User: The target is D-cysteine desulfhydrase from Bacteroidales, and the binder is a 76-residue minibinder.

Target: MNNTFLIHENYTINGQRLKIVRDDIFPFIGGGNKARKAVAYEKFLKEEGYNAIVTCGGVQSNHNRAMALMCAKNRWKCHLCIQGSKERFAEEKGNALLDRLSGAECELINPEDTATAMDRAMEDLRARGYNPFYVIGGGHNLSGGTCFVEAVQELKRQCDEEGWKPDYLFLASGTGSTQAGIQVGLDMVGWGDVKCVGISVARKKEKGIQVIAEFANMLATHYGLEKDYKDRILFNTDYLFGGYENYTDEMKDYLDGIMKQSGLVFDTTYSGKGFWGMMQEIEKCRLWNKKILFWHTGGIMNIMK

Starting binder: MLSWLELRARARKALKEFAETGSEEKARKKYNEALALGYTKDDILQAASPAYYYDVGPGDKPAHQFLTFMNKLYKE

Predicted starting complex, target first:
């Protein structure tokens, strides 16, 4: 029996019917896909006897916030290698504020020093008598993918009760483990014909596809699936606007309008690019009459920075 | 106390050897050597992941194959 939490809601937005998976309000503080991962990591870490973690991310990393709060809840040590400016981290609210309040060890680093800093933190924690777990930035360890396979299994169960199945599933896609988990989950529930489209928030097409496919292949091996995802990943890079955290006034104004009519909250770095890109693709590709699902991966803490 | 830095160095060397030879048998030998020193299978897998993600970088085919094989050993 799958005990995975999942909520979805039906919307009509600018005349388009959508089903939206509400992971943005996932019931762990700050919400989002990183909160779902953190709950899965918490279970794993308890079962395996870990009492600390070392991980990394940017100043406003949702991953860092979720891990720091999960560790605080369990009275575990959390060492954050924070890729960014000391000044920005000290001054900003949102995720950075929660990191500071969590009691996590917050080490500011240059991004190129990530592996060295994390290795030193692991060595130090072990020398101090802790049993730390090494978490790849963005939550790219196994639990970060399997939790989304389980979420898709629950989505399928709920959708079967309604007699509904998507033609398309859209999400904002960053480091790729969320999309990889969803893709493998779709195949496992017999929804392999569903078009799972990641809207890139940062990565260029070739690298993004490769990373998602590689993580999906690892998950497939874990589940005993004989699939190679190399040519199965849909990853749209038309909405990068020059890179991470970049956006246009047009997108911002559009999202502000959507928030006012729907109560859905979108940030301009992650979930907003996903939603904007989805709505543009629906128009461009004439998907108006298709059954469309948006997996809302969060962003509320990002707008509070 | 067993050193994480030494285990990470071992993982980097094991990846380099695997990239040069393709030998699962040699990778298994390195895995077993780490176990014999007292590292757990969890330690060894954790140390292999950064070899792929940070030391070489995602997208390198031999490094991905190495990590895939290390995950297989972990499940045995």
């Amino acid at each position: 029996m799958n005990n995975t939490f999942l909520i979805h809601e039906n919307y009509t937005i600018n005349g388009q019917r959508l089903k939206i998976v509400r992971d943005d309000i996932f019931p762990f503080i700050g919400g989002g896909n990183k909160a779902r991962k953190a709950v899965a990591y918490e279970k794993f870490l308890k079962e395996e006897g870990y009492n600390a973690i070392v991980t990394c991310g940017g100043v406003q990393s949702n991953h860092n916030r979720a891990m720091a709060l999960m560790c605080a809840k369990n009275r575990w040590k959390c060492h954050l290698c924070i890729q960014g400016s000391k000044e920005r981290f000290a001054e900003e609210k949102g995720n950075a504020l929660l990191d500071r309040l969590s009691g996590a060890e917050c080490e500011l680093i240059n991004p190129e020093d990530t592996a060295t800093a994390m290795d030193r933190a692991m060595e130090d924690l072990r020398a101090r008598g802790y049993n730390p777990f090494y978490v790849i930035g963005g939550g790219h360890n196994l639990s970060g993918g399997t939790c989304f396979v389980e979420a898709v299994q629950e989505l399928k169960r709920q959708c079967d009760e309604e007699g509904w199945k998507p033609d398309y599933l859209f999400l904002a896609s960053g480091t790729g483990s969320t999309q990889a988990g969803i893709q493998v989950g779709l195949d496992m529930v017999g929804w392999g014909d569903v078009k799972c489209v990641g809207i890139s928030v940062a990565r260029k097409k070739e690298k993004g596809i490769q990373v998602i496919a590689e993580f999906a292949n690892m998950l497939a091996t874990h589940y005993g699936l004989e699939k190679d995802y190399k040519d199965r990943i849909l990853f749209n890079t038309d909405y990068l606007f020059g890179g991470y955290e970049n956006y246009t006034d047009e997108m911002k104004d559009y999202l502000d309008g959507i928030m006012k009519q729907s109560g859905l909250v979108f940030d301009t770095t992650y979930s907003g690019k996903g939603f904007w890109g989805m709505m543009q693709e629906i128009e461009k590709c004439r998907l108006w009459n298709k059954k469309i699902l948006f997996w809302h991966t969060g962003g509320i803490m990002n707008i509070m920075k | 106390m067993l050193s994480w830095l030494e285990l990470r160095a071992r993982a980097r060397k094991a990846l380099k050897e695997f990239a040069e030879t393709g030998s699962e048998e040699k990778a298994r030998k390195k895995y077993n050597e780490a176990l014999a020193l007292g590292y757990t299978k969890d330690d060894i897998l954790q140390a292999a992941s950064p070899a792929y993600y940070y030391d070489v970088g995602p997208g390198d085919k031999p490094a991905h194959q190495f990590l895939t094989f290390m995950n297989k050993l972990y499940k045995e």

What is the site like?

Expert: It spans target helices, strands and loops, mixing hydrophobic surfaces such as Y134 and I136 with charged residues such as D119, E123, R126 and E214. All structures and binding outcomes here come from computation, not experiment. Each round is compared with the baseline, the best design so far.

User: Binder Q46, in helix 3, rests on target F133 and Y134 and hydrogen-bonds to target Y50 and the Y134 backbone. Does Q46F damage the interface?

Expert: Yes, predicted binding suffers greatly, so Q46 stays. The variant has no reliable placement on the target. Phenylalanine cannot make glutamine's hydrogen bonds, and its ring may fit poorly.

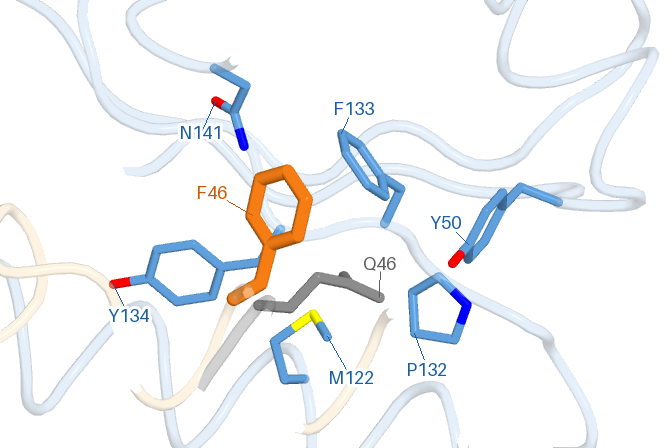
Q46F overlaid on the baseline pose near target Y50, F133 and Y134, with the old side chain gray, the new orange and target residues blue. In every panel, a dashed line is a polar contact in that particular model; the description keeps to bonds found in a majority of the models.

User: Binder N71, in helix 4, only grazes target M218. Is N71F an improvement or a regression?

Expert: A predicted improvement, and it joins the baseline. The ring lies against target L142, M218, T221 and H222, probably covering a largely nonpolar patch that the small, polar asparagine leaves open.

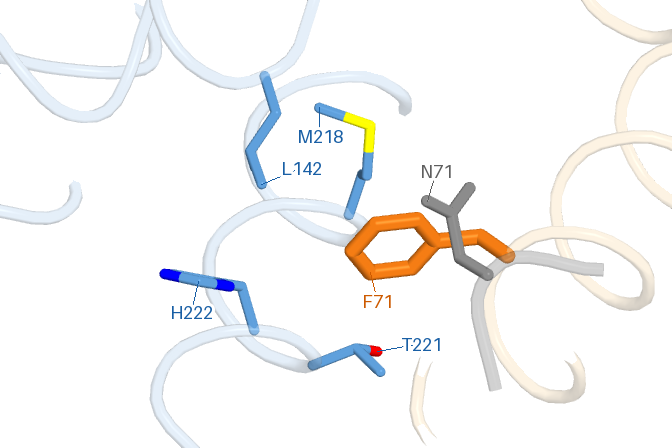
N71F beside target L142, M218, T221 and H222.

User: Binder P50, in helix 3, sits against target Y134. Does the P50V variant bind more tightly?

Expert: No, predicted binding is essentially unchanged, so the baseline stands. Valine still meets target Y134, though a few contacts elsewhere go, including binder S49 against target I136.

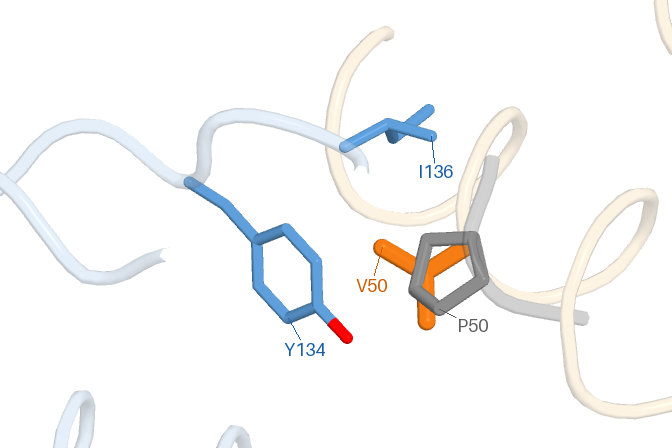
P50V beside target Y134 and I136.

User: What's the verdict on P50A, at that same contact with target Y134?

Expert: Favourable: modelled binding improves, and A50 is kept. Alanine preserves the contact, while binder D42 gains packing against target F44 and Y50, and binder D43 a hydrogen bond to target Y50. Some other contacts go. Alanine is small and suits helices better than proline or valine, which may let helix 3 settle.

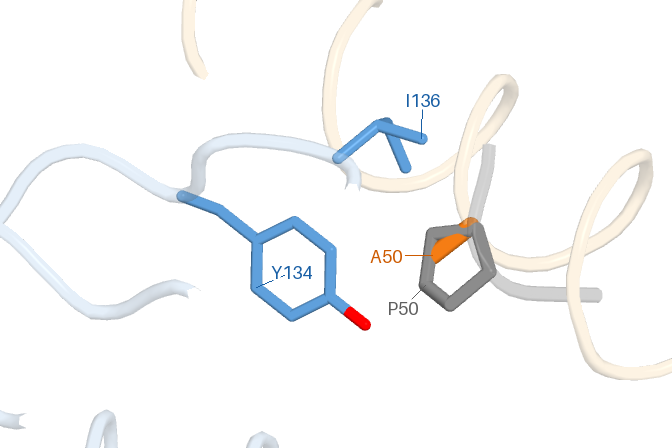
P50A beside target Y134 and I136.

User: Binder H64, in helix 4, touches target E214 and hydrogen-bonds to target N217. Would H64F help or hurt?

Expert: Neither, really, in the prediction, so H64 stays. Phenylalanine keeps the E214 contact without the hydrogen bond. Gains elsewhere, including binder Q46 bonding to target Y50, may offset the losses.

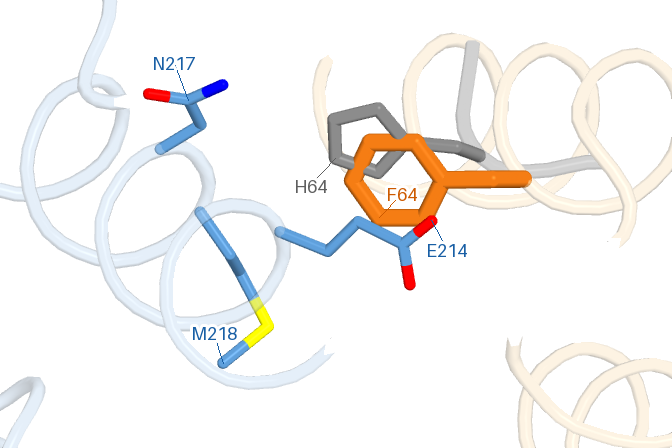
H64F beside target E214, N217 and M218.

User: Binder L5, in helix 1, lies against target D119 and E123, and binder T68, in helix 4, against target T221. Is L5G with T68V a downgrade?

Expert: Yes, a predicted downgrade, and both are dropped. Glycine retains only the backbone hydrogen bond to target E123, and valine makes no lasting target contact. Lost packing or a floppier helix could explain it, but neither replacement can be blamed alone.

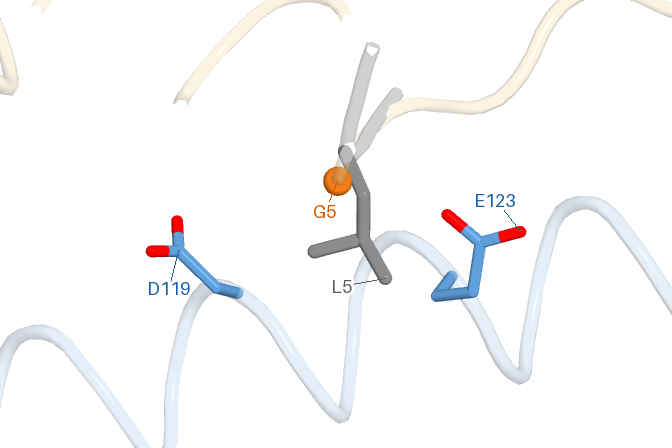
L5G beside target D119 and E123.

User: Binder W4, in helix 1, nestles against target D119, M122 and Y134, bonding to D119 and, through its backbone, to target E123. Binder K72, in helix 4, brushes target T221. Does W4M with K72R harm the interface?

Expert: Yes, computed binding suffers severely, and the pair is rejected. No dependable bound arrangement emerges. Losing tryptophan's broad ring and hydrogen bond is a plausible cause, though this round cannot separate the replacements.

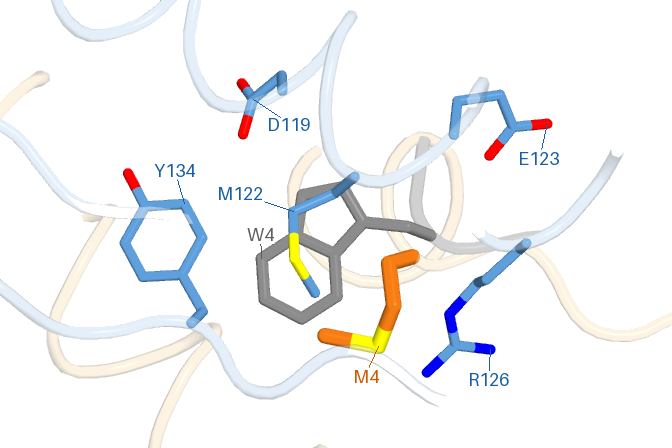
W4M overlaid on the baseline pose near target D119, M122 and Y134.

User: Binder D42, in helix 3, touches target F44 and Y50, close to the like-charged target E48. Binder L67, in helix 4, touches target M218. Is D42S with L67M a step forward or back?

Expert: A predicted step forward, and both enter the baseline. Serine touches and hydrogen-bonds to target Y50, while methionine stays on target M218. Binder Q46 regains its bond to target Y50, and binder Y52 reaches target M218. Relieved charge repulsion and methionine's flexibility may each contribute.

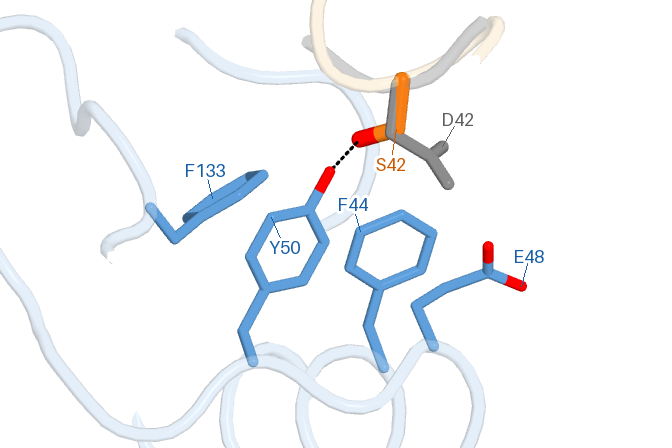
D42S beside target F44, E48 and Y50.

User: Binder H64 now rests on both target E214 and N217, still bonding to N217. Does H64L tighten binding?

Expert: No, predicted binding is weaker, so H64 remains. Leucine touches only target E214, and binder Q46 loses its bond to target Y50. Histidine's polar contact may matter more in this baseline than in the one that tolerates phenylalanine.

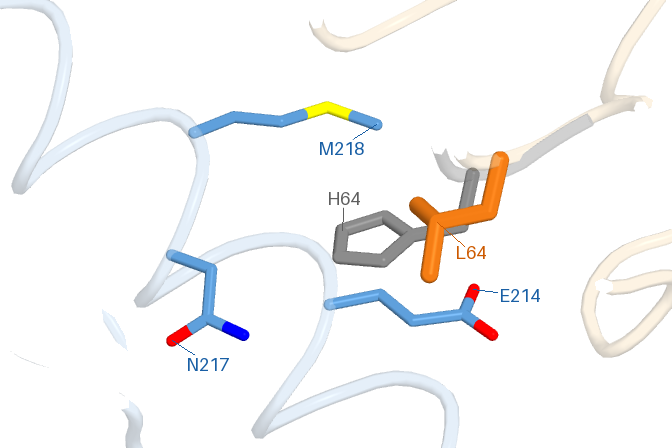
H64L beside target E214, N217 and M218.

User: Binder L2, in the opening loop, makes a backbone hydrogen bond to target R126. What's the verdict on L2A?

Expert: Neutral. Predicted binding is unchanged, and so is the baseline. Alanine makes the same bond, which needs no particular side chain.

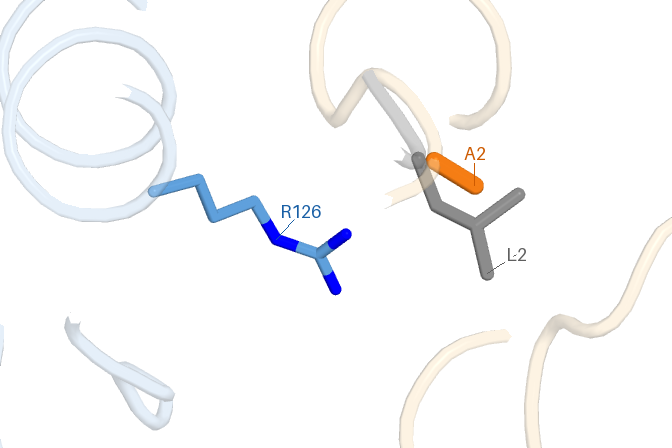
L2A beside target R126.

User: Binder Y53, in helix 3, leans on target I136 and H140 and hydrogen-bonds to the latter. Would Y53F help or hurt?

Expert: Neither, as modelled, and Y53 stays. Phenylalanine loses the bond but touches both residues, suggesting that the ring matters more than its hydroxyl.

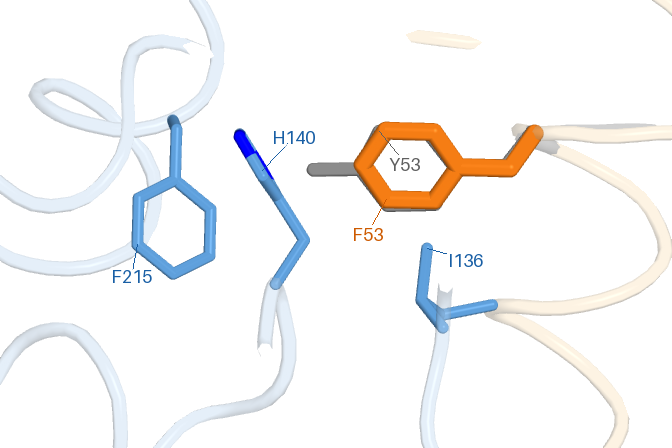
Y53F beside target I136, H140 and F215.

User: Binder K72 now lies against target T221. Is K72R alone a downgrade?

Expert: No, it is predicted to be a lateral move and is not adopted. Arginine, also long and positive, keeps that contact. This points to W4M as the trouble in the earlier pair, although the baseline differs.

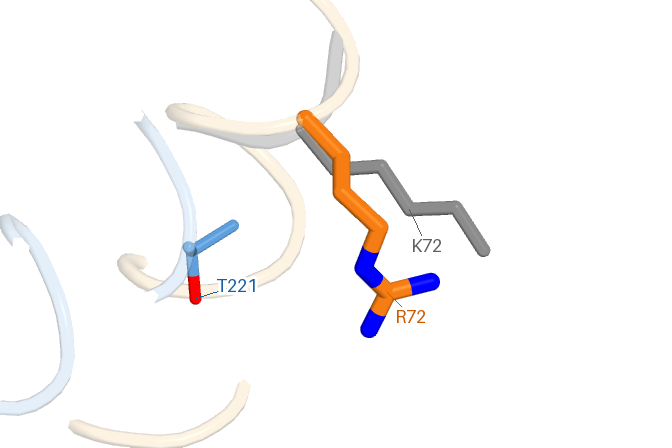
K72R beside target T221.

User: Binder D43, in helix 3, hydrogen-bonds to target Y50 and forms a salt bridge with target R126. Does D43E damage the interface?

Expert: No, binding is expected to hold, though D43 stays. Glutamate gives up the hydrogen bond but keeps the salt bridge, so the charge may be what counts.

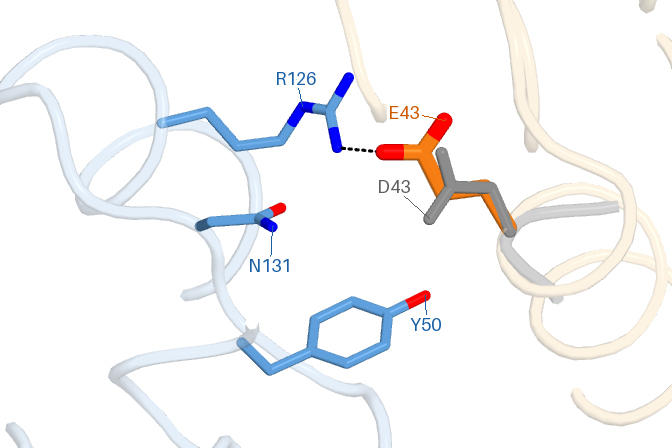
D43E beside target Y50, R126 and N131.

User: With binder H64 against target E214 and N217 and bonded to N217, is H64F an improvement or a regression on the present baseline?

Expert: A predicted regression, so it is discarded. The ring touches target E214, N217 and M218 but cannot form the bond. Binder Y52 also loses target M218, and binder Y74 loses target L142. The earlier baseline lacks that Y52 contact, so the same replacement may now have more to disturb.

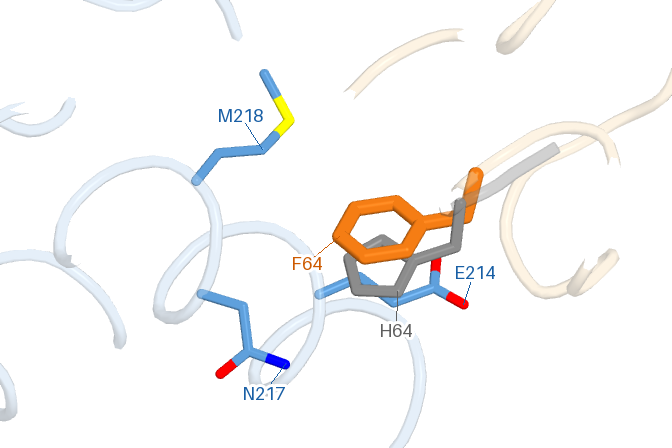
H64F beside target E214, N217 and M218.

User: Binder W4 covers target D119, M122 and Y134, and binder L5 touches target D119 and E123. Does W4V with L5R bind more tightly?

Expert: No, computed binding is far weaker, and neither is kept. Valine touches target M122 and R126, and arginine forms a salt bridge with target E123. Both positions lose target D119 and their backbone bonds to E123, and position 4 loses target Y134. The salt bridge apparently cannot compensate, though the replacements' separate effects are unknown.

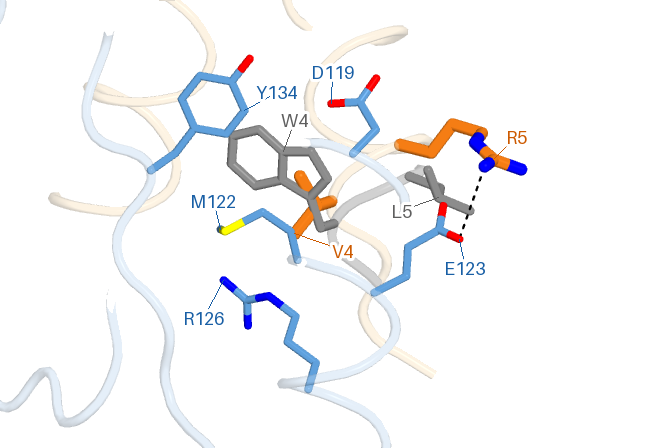
W4V and L5R beside target D119, M122, E123, R126 and Y134.

User: Binder S3, in the opening loop, hydrogen-bonds to target E123. What's the verdict on S3G?

Expert: Neutral for predicted binding, so S3 remains. Glycine only skims target E123 and R126, and binder M1 loses its contact with R126. These loop contacts seem to contribute little.

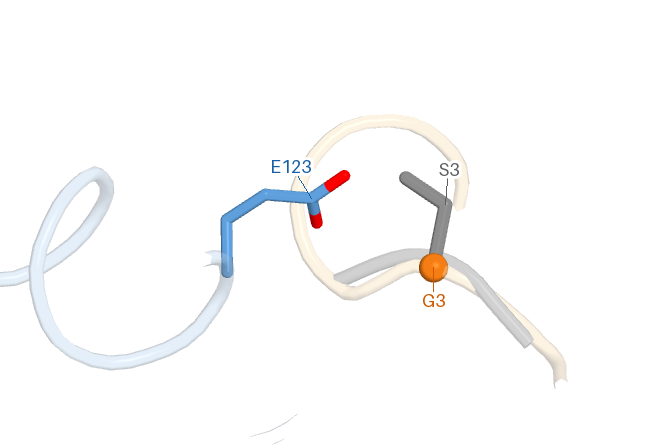
S3G beside target E123.

User: Binder F71 rests on target L142, M218 and T221. Would F71I help or hurt?

Expert: Neither, by the prediction, and F71 stays. Isoleucine keeps target M218 and T221 and trades L142 for H222, suggesting that a sizeable hydrophobic side chain serves here without being aromatic.

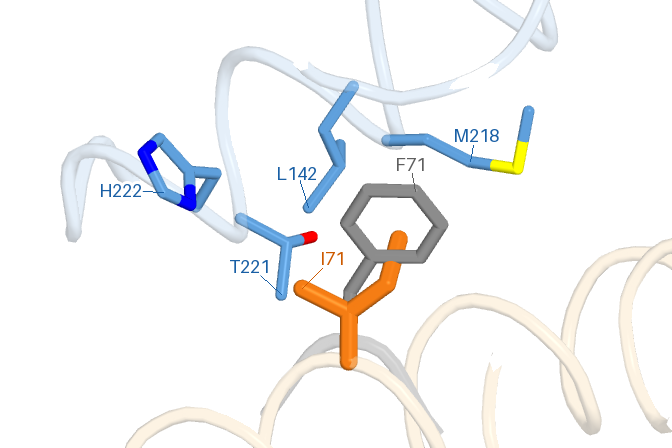
F71I beside target L142, M218, T221 and H222.

User: Which design is best overall?

Expert: The one carrying D42S, P50A, L67M and N71F. Its predicted binding is far better than the starting binder's, and its interface is modelled with confidence.

Final binder: MLSWLELRARARKALKEFAETGSEEKARKKYNEALALGYTKSDILQAASAAYYYDVGPGDKPAHQFMTFMFKLYKE

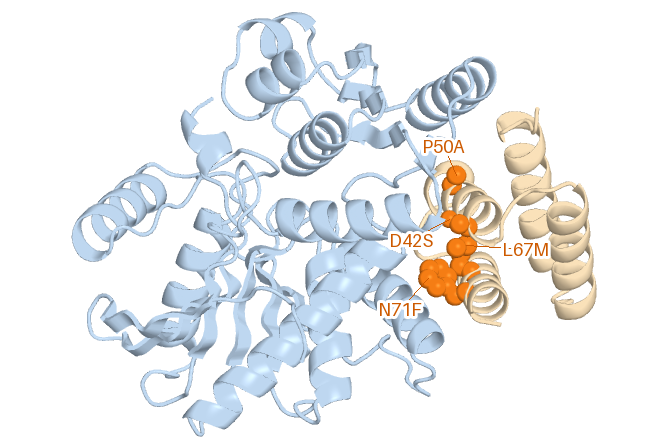
The final complex, with the target pale blue, the binder pale orange and side chains that differ from the start as orange spheres.

User: What does this target want from a binder?

Expert: The predictions favour tryptophan at binder position 4, against target D119, M122 and Y134, with leucine beside it at 5. They favour glutamine at 46, bonding to target Y50 and the Y134 backbone, small alanine at 50, and phenylalanine or isoleucine at 71, over target M218. Histidine is the safest choice at 64, facing target N217. Serine at 42 and methionine at 67 are favoured as a pair, while either aromatic tried at 53 and either acid at 43 will serve.

They argue against phenylalanine at 46, against hydrophobic replacements at 64 in the final design and, on the evidence of paired replacements only, against stripping the packing from positions 4 and 5. Binder positions 2, 3 and 72 tolerate the changes tried, with no predicted gain.